Q: The target is the THUMP domain of ribosomal RNA large subunit methyltransferase K/L from Allochromatium vinosum.

Target sequence: DGYRACLWSRIANRILLPLAQVSLGGPDEIHDSALEIPWEDHLTPDRTFAIQFDGQLQGVTNPHFAILQVKDAIADRFNRLYGRRPSVDPDDPDLRIHLYGNRDSLSFSLDL

Starting minibinder: MSEAEIEEVRALIIAMYDLLKIARKAYRKLRDERERERVEEEFAPLIEELMGPMNPREFRELHARMESATTRRERLGAEAVARSQ

The predicted pose of the binder on its target:
């Protein structure tokens, strides 16, 4: 039950499809929050993805930490469900995932 | 929905993501603002429908409409490139 962000943001020249927004008690909650998203609705083990992070999260000085936590959560969910996982392709992925941090809030979107 | 219907819907959604990726690539190459507006007008309602609740038949219909729009956009982009050189 979340509002979908405007996919036709003509100023940003992007198509963003919102998936979730969570409040974090700390950086140690990023993985488990991402694990709850039904990634299999958007991706298959045969496909590739990449993650971009914008903004800032409390307690996270290196955005790569948040990216790795979400990547690992996606991999863990797929390994649990299918015994195999989608691969990362930073250059031309099948699916671009966008993370936005604002203090203790982490938003997950697809950058289509 | 049955498991088969769930899998069909997932496949259709993922296929529509592929179509939007193609359309976005074509859109980003446009320099003429009127052409950009036409693409936005064509795709905005399709994207809004994709964001809403639908049954499997509605997903199949949306996919067909999005495929047609994407194919048309690719054709028009190719024609524009040919005209420029």
């Amino acid at each position: 039950d979340g509002y979908r962000a405007c996919l036709w943001s003509r100023i940003a020249n992007r198509i963003l499809l919102p998936l979730a927004q969570v409040s974090l008690g700390g950086p140690d909650e990023i993985h488990d929050s991402a694990l709850e998203i039904p990634w299999e609705d958007h991706l298959t083990p045969d496909r590739t993805f990449a993650i971009q992070f914008d903004g800032q999260l409390q307690g996270v000085t290196n955005p790569h930490f948040a990216i790795l936590q979400v990547k690992d959560a996606i991999a863990d969910r797929f390994n649990r469900l299918y015994g195999r996982r989608p691969s990362v392709d930073p250059d031309d992925p099948d699916l671009r995932i966008h993370l936005y941090g604002n203090r203790d809030s982490l938003s997950f979107s697809l950058d289509l | 929905m049955s498991e088969a219907e769930i899998e069909e819907v997932r496949a259709l959604i993922i296929a529509m993501y592929d179509l939007l990726k193609i359309a976005r690539k074509a859109y980003r190459k446009l320099r003429d603002e009127r052409e950009r507006e036409r693409v936005e007008e064509e795709f905005a309602p399709l994207i809004e429908e994709l964001m809403g609740p639908m049954n499997p038949r509605e997903f199949r219909e949306l996919h067909a409409r999005m495929e047609s729009a994407t194919t048309r956009r690719e054709r028009l982009g190719a024609e524009a490139v040919a005209r420029s050189q």

A: All structures and effects on binding here are computed by a predictive model, not measured.

Q: What does I13Y do?

A: Predicted affinity decreases sharply, so the starting design remains the reference. Binder Ile13, on helix 1, only grazes target Asp41. With tyrosine there, the binder cannot be placed reliably. The bulky ring may fit poorly, but no contacts are available to confirm that.

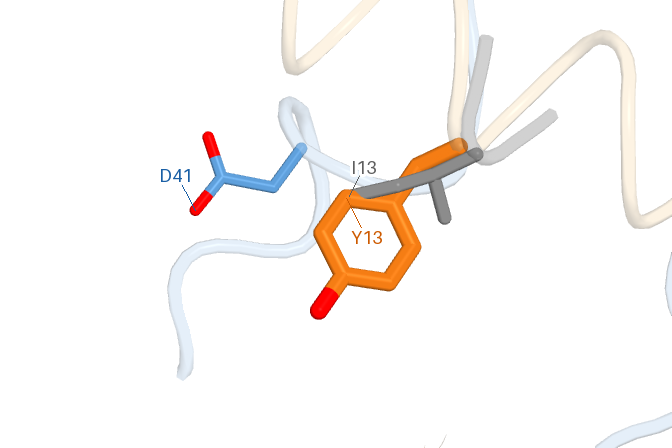
Binder mutation I13Y beside target Asp41, with the old side chain gray, the new one orange and the target's residues blue. Dashes in these pictures mark polar contacts in a single prediction; some don't hold up in repeat predictions, and the text doesn't count them.

Q: How does R10I/I47V fare?

A: It brings a large predicted loss. Binder Arg10 forms salt bridges with target Glu40 and Asp41, whereas isoleucine merely rests against Asp41. On helix 2, binder Val47 keeps the contact with target Ile15 and adds Trp8. The missing charge pairs are the likelier cause, though the two mutations are not separated.

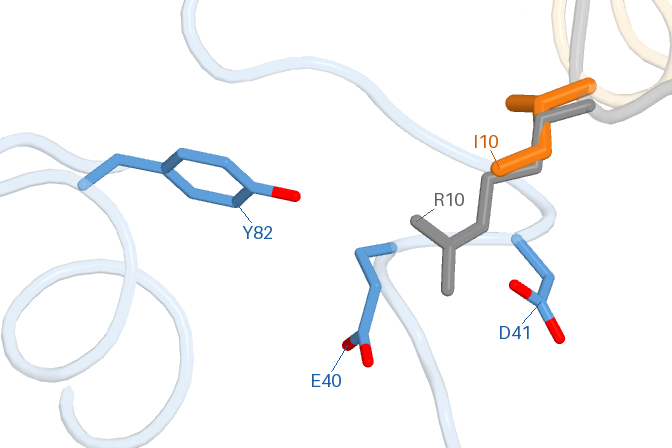
Binder mutation R10I with target Glu40, Asp41 and Tyr82.

Q: And R24L/E37R?

A: Predicted affinity increases, and this design becomes the reference. Binder Arg24 pairs with target Asp111 and hydrogen-bonds to the Leu112 backbone, but lies near the positive Arg14. Leucine instead settles against target Trp8 and Ile15, plausibly trading repulsion for hydrophobic contact. Binder Glu37 has no steady partner, and its replacement sits near the like charge of target Arg10. Meanwhile, binder Tyr27 reaches target Trp8, and binder Glu33 pairs with target Arg10.

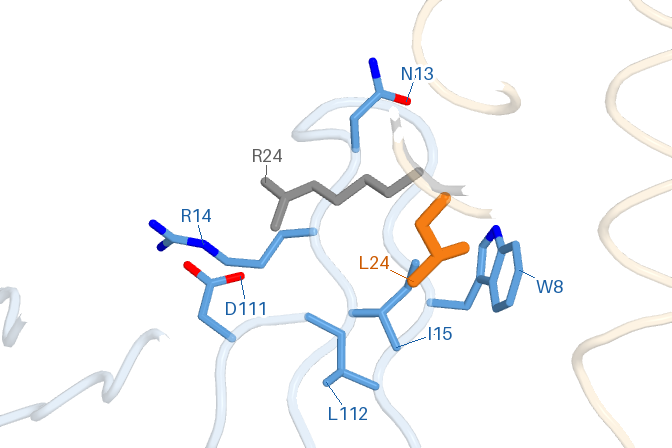
Binder mutation R24L with target Trp8, Asn13, Arg14, Ile15, Asp111 and Leu112.

Q: What about F59A?

A: The design is predicted to bind better, so the reference now includes F59A. Position 59 is on binder helix 3, where neither phenylalanine nor alanine touches the target consistently. The contacts do not explain the gain.

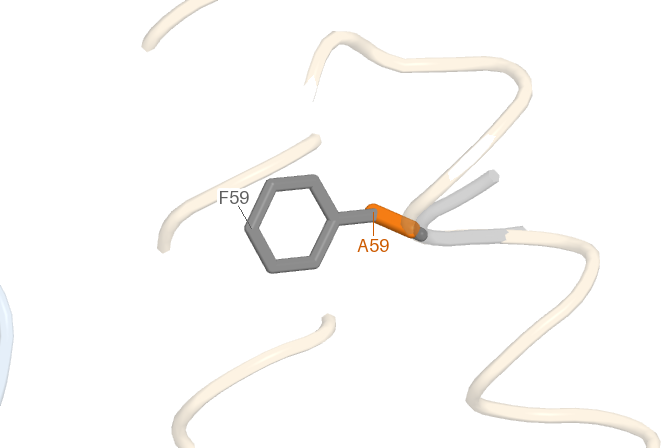
Binder mutation F59A, with no target residue near enough to draw.

Q: What happens with E40Y/M51F?

A: There is a large predicted loss. In the reference, binder Glu40 lies against target Trp8 and forms a salt bridge with Arg10, while binder Met51 touches target Leu17 and makes a backbone hydrogen bond to Arg4. Two rigid rings on helix 2 might crowd these sites, and one removes a charge, but the variant has no dependable bound structure to inspect.

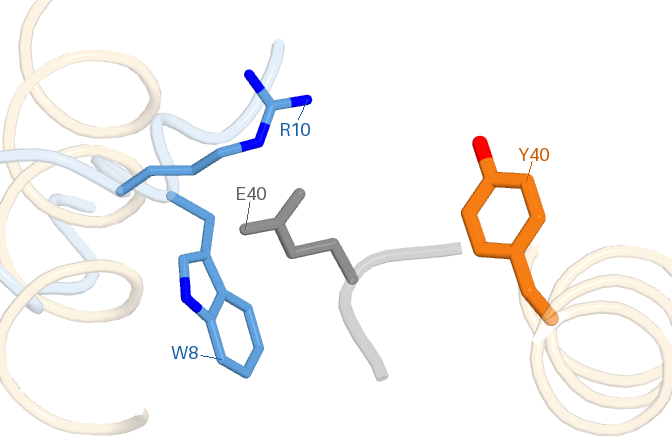
Binder mutation E40Y, overlaid on the reference pose, with target Trp8 and Arg10.

Q: How does Y17L/R28H compare?

A: It is predicted to bind far worse, and its position on the target is uncertain. Binder Tyr17 nestles among target Leu17, His42, Leu110 and Leu112, hydrogen-bonding to His42. Binder Arg28 bonds to the backbone of target Asn13. Both replacements are shorter and may fail to reach these partners, so either could be responsible.

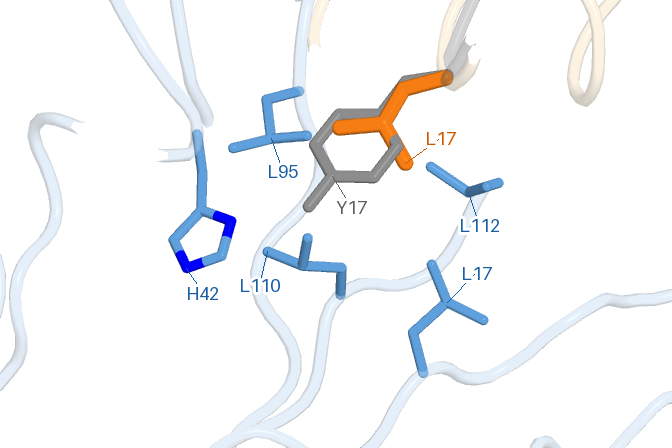
Binder mutation Y17L, overlaid on the reference pose, with target Leu17, His42, Leu95, Leu110 and Leu112.

Q: What does I13R/R73L do?

A: It gives a predicted gain, and both mutations join the reference. Binder Arg13 brushes target Asp41 and His42, where isoleucine brushes only Asp41. On helix 3, binder Leu73 just reaches target Trp8, while Arg73 has no steady contact. A positive charge near an aspartate could help, as could leucine near tryptophan, but such faint contacts settle little.

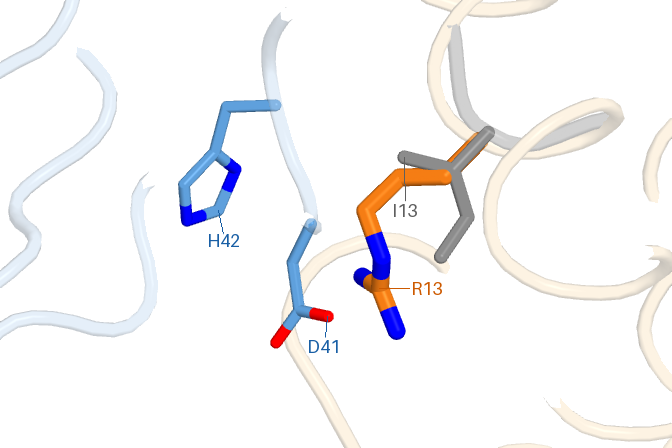
Binder mutation I13R with target Asp41 and His42.

Q: What if L24R puts arginine back?

A: Predicted affinity decreases. Binder Leu24 fits against target Trp8, Asn13, Arg14 and Ile15. Arginine keeps only Asn13 of these and reaches to Leu112, bonding to its backbone. Binder Arg28 and Arg36 also lose hydrogen bonds to the target backbone. This single mutation shows that leucine is favored here, probably for its nonpolar fit.

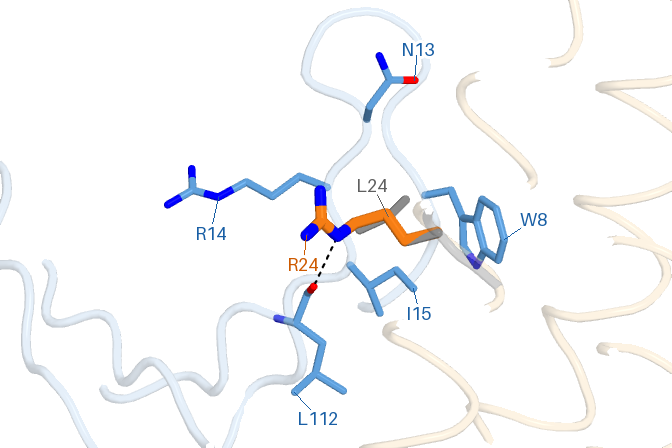
Binder mutation L24R with target Trp8, Asn13, Arg14, Ile15 and Leu112.

Q: And R28W/E33Q?

A: This design is predicted to bind worse. Binder Trp28 still leans on target Asn13 but lacks arginine's hydrogen bond to its backbone. Neutral Gln33 on the binder only skims target Arg10, giving up glutamate's salt bridge. Binder Arg36 also loses its bonds to both target residues. A weakened polar network is a reasonable explanation, with neither mutation singled out.

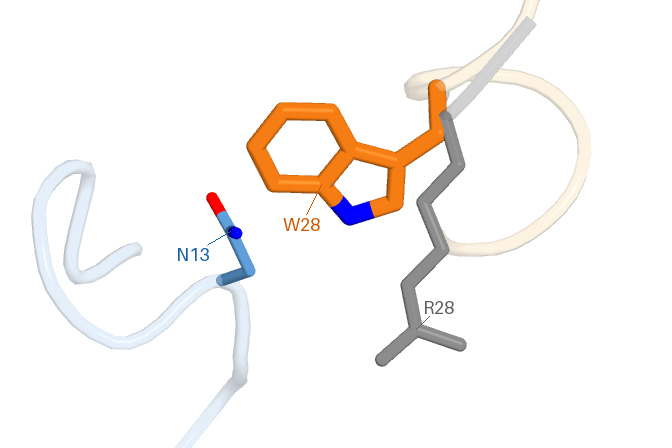
Binder mutation R28W with target Asn13.

Q: What comes of R13H/F43M?

A: Predicted affinity decreases steeply. Binder His13 grazes target Asp41 and His42 just as arginine does, and binder Met43, on helix 2, takes over phenylalanine's contact with target Trp8. Histidine is mostly uncharged, which might matter near an aspartate, but the contacts do not account for so large a drop.

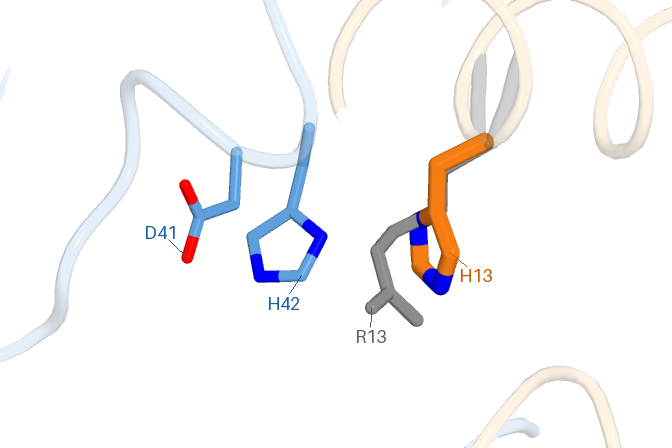
Binder mutation R13H with target Asp41 and His42.

Q: How about L24S/F43W?

A: The result is a predicted loss. Binder Ser24 hydrogen-bonds to the backbone of target Leu112 but gives up leucine's contacts with Trp8, Asn13, Arg14 and Ile15. Binder Trp43 stays against target Trp8, like phenylalanine. Small, polar serine probably covers this patch poorly, although the larger ring at 43 may contribute.

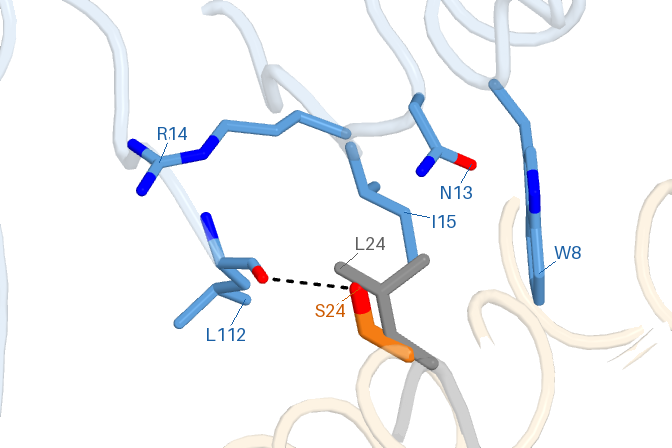
Binder mutation L24S with target Trp8, Asn13, Arg14, Ile15 and Leu112.

Q: What does R36D change?

A: Predicted affinity is about the same, and the reference keeps Arg36. This helix 2 residue hydrogen-bonds to target Asn13 and the backbone of target Arg10, while aspartate simply lies against Arg10. Those bonds may be dispensable, or a negative charge beside the target's arginine may offset their loss.

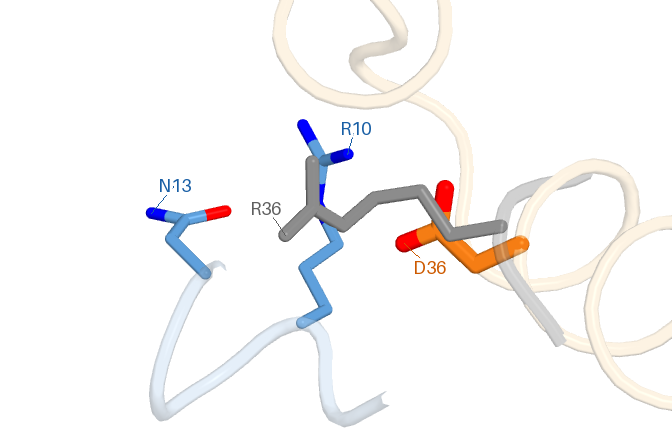
Binder mutation R36D with target Arg10 and Asn13.

Q: And R13Y/Y17Q?

A: The pair is predicted to bind much worse. Binder Gln17 still hydrogen-bonds to target His42 but loses tyrosine's contacts with Leu17, Leu110 and Leu112. Binder Tyr13 presses on target Asp41, which arginine only grazes. Hydrogen bonding may be no substitute for the ring at 17, but tyrosine at 13 already causes a large predicted loss in the starting design, so the cause is ambiguous.

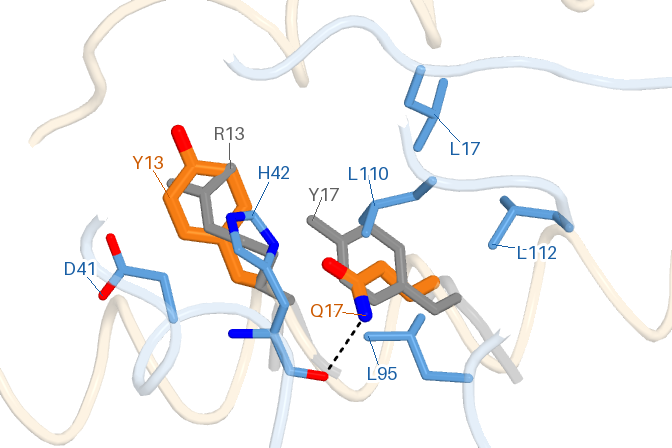
Binder mutations Y17Q and R13Y with target Leu17, Asp41, His42, Leu95, Leu110 and Leu112.

Q: What is the effect of R10M?

A: A large predicted loss follows. Binder Met10 touches target Glu40 but cannot form arginine's salt bridges with Glu40 and Asp41. Since a long, neutral side chain fares badly with no other mutation present, charge appears to be what matters here. That also fits the R10I/I47V result.

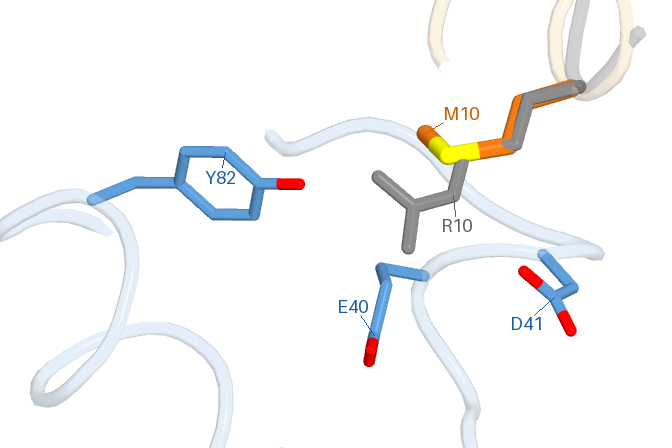
Binder mutation R10M with target Glu40, Asp41 and Tyr82.

Q: How does Y17H/L24H do?

A: Predicted affinity decreases greatly. Binder His17 retains the hydrogen bond to target His42 and contact with Leu110, but misses Leu17 and Leu112. Binder His24 bonds to the backbones of target Asn13 and Leu112 while leaving Trp8. Both sites lose hydrophobic contact, which the added hydrogen bonds apparently cannot repay.

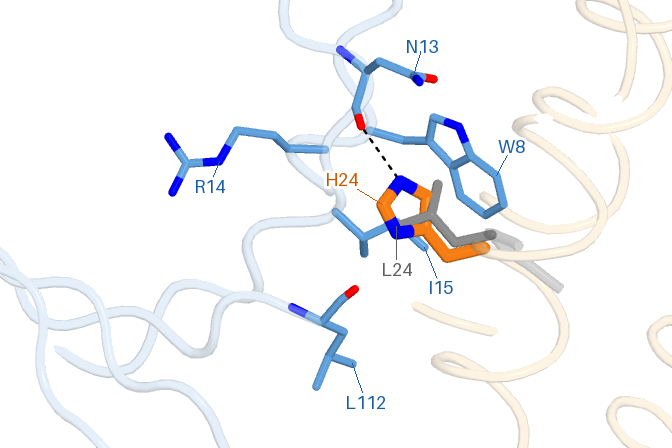
Binder mutation L24H with target Trp8, Asn13, Arg14, Ile15 and Leu112.

Q: What about F43M alone?

A: It is predicted to bind about equally well, and Phe43 stays in the reference. Either side chain rests against target Trp8, so a flexible hydrophobic residue seems sufficient. This points to His13 as the main liability in R13H/F43M, unless the two mutations interact.

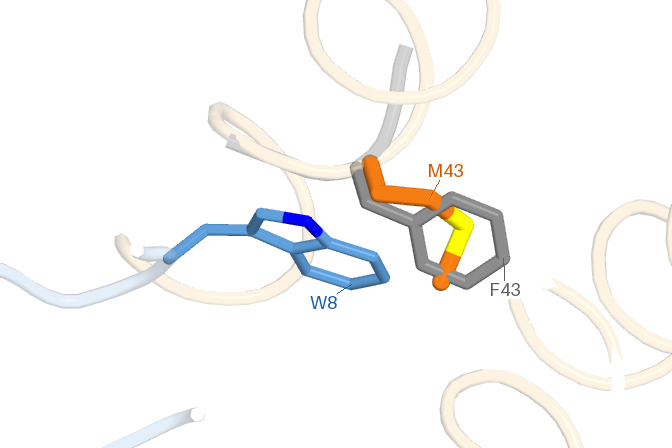
Binder mutation F43M with target Trp8.

Q: What happens with L24P/E48T?

A: That design is predicted to bind worse. Binder Pro24 keeps leucine's contacts with target Trp8 and Ile15, but not those with Asn13 and Arg14. Binder position 48 swaps a glancing contact with target Asp1 for one with Cys6. Proline covers less surface and may strain helix 1, though its effect is not isolated.

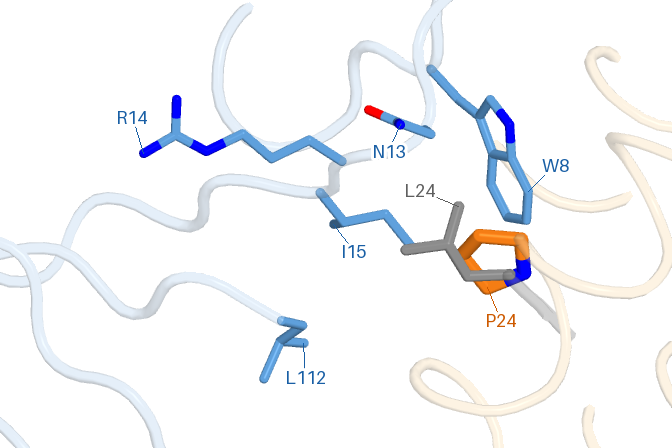
Binder mutation L24P with target Trp8, Asn13, Arg14, Ile15 and Leu112.

Q: And E48Q?

A: Predicted affinity is essentially unchanged, so the reference stands. Binder Glu48, on helix 2, skims target Asp1, and glutamine touches Arg4 and Cys6 just as lightly. The position looks peripheral, consistent with proline being the greater problem in L24P/E48T.

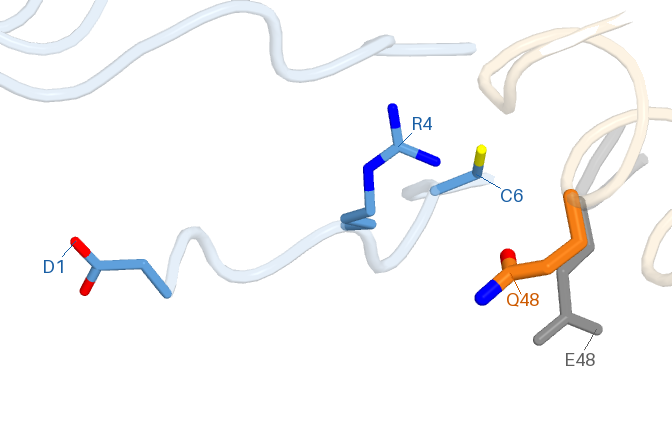
Binder mutation E48Q with target Asp1, Arg4 and Cys6.

Q: Which design is best overall?

A: The one carrying I13R/R24L/E37R/F59A/R73L. It is predicted to bind far better than the starting design, and its interface is modelled with confidence.

Its sequence: MSEAEIEEVRALRIAMYDLLKIALKAYRKLRDERERRRVEEEFAPLIEELMGPMNPREARELHARMESATTRLERLGAEAVARSQ

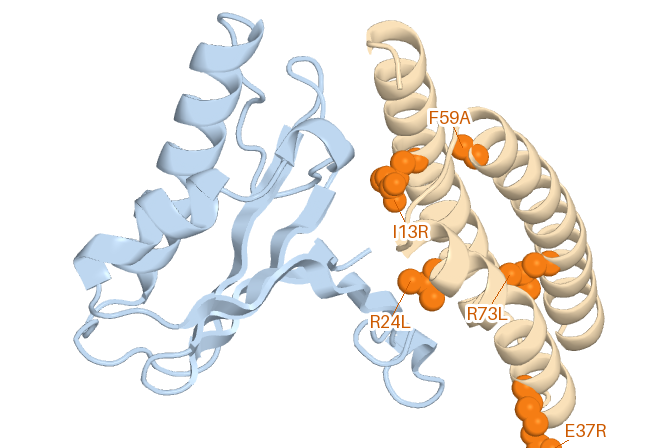
The whole final complex, with the target pale blue, the binder pale orange and side chains that differ from the start as orange spheres.

Q: What does this target want from a binder?

A: The predictions favor three anchors on binder helix 1. Arg10 offers a positive charge to target Glu40 and Asp41. Binder Tyr17 offers a ring that spans target Leu17, Leu110 and Leu112 while hydrogen-bonding to His42. Binder Leu24 provides a nonpolar, helix-friendly fit against target Trp8 and Ile15.

Around these, the favored design sets binder Glu33 and Glu40 against target Arg10, and binder Arg28 against target Asn13, although these are only changed alongside other positions. Arginine suits binder position 13, and phenylalanine or methionine suits 43. Aspartate at 36 and glutamine at 48 are tolerated, and Ala59 is favored for reasons the contacts do not show.

The predictions argue against neutral residues at binder position 10, tyrosine and probably histidine at 13, smaller side chains at 17, and charged, polar or helix-breaking residues at 24. Extra hydrogen bonds do not appear to make up for lost hydrophobic contact at positions 17 and 24.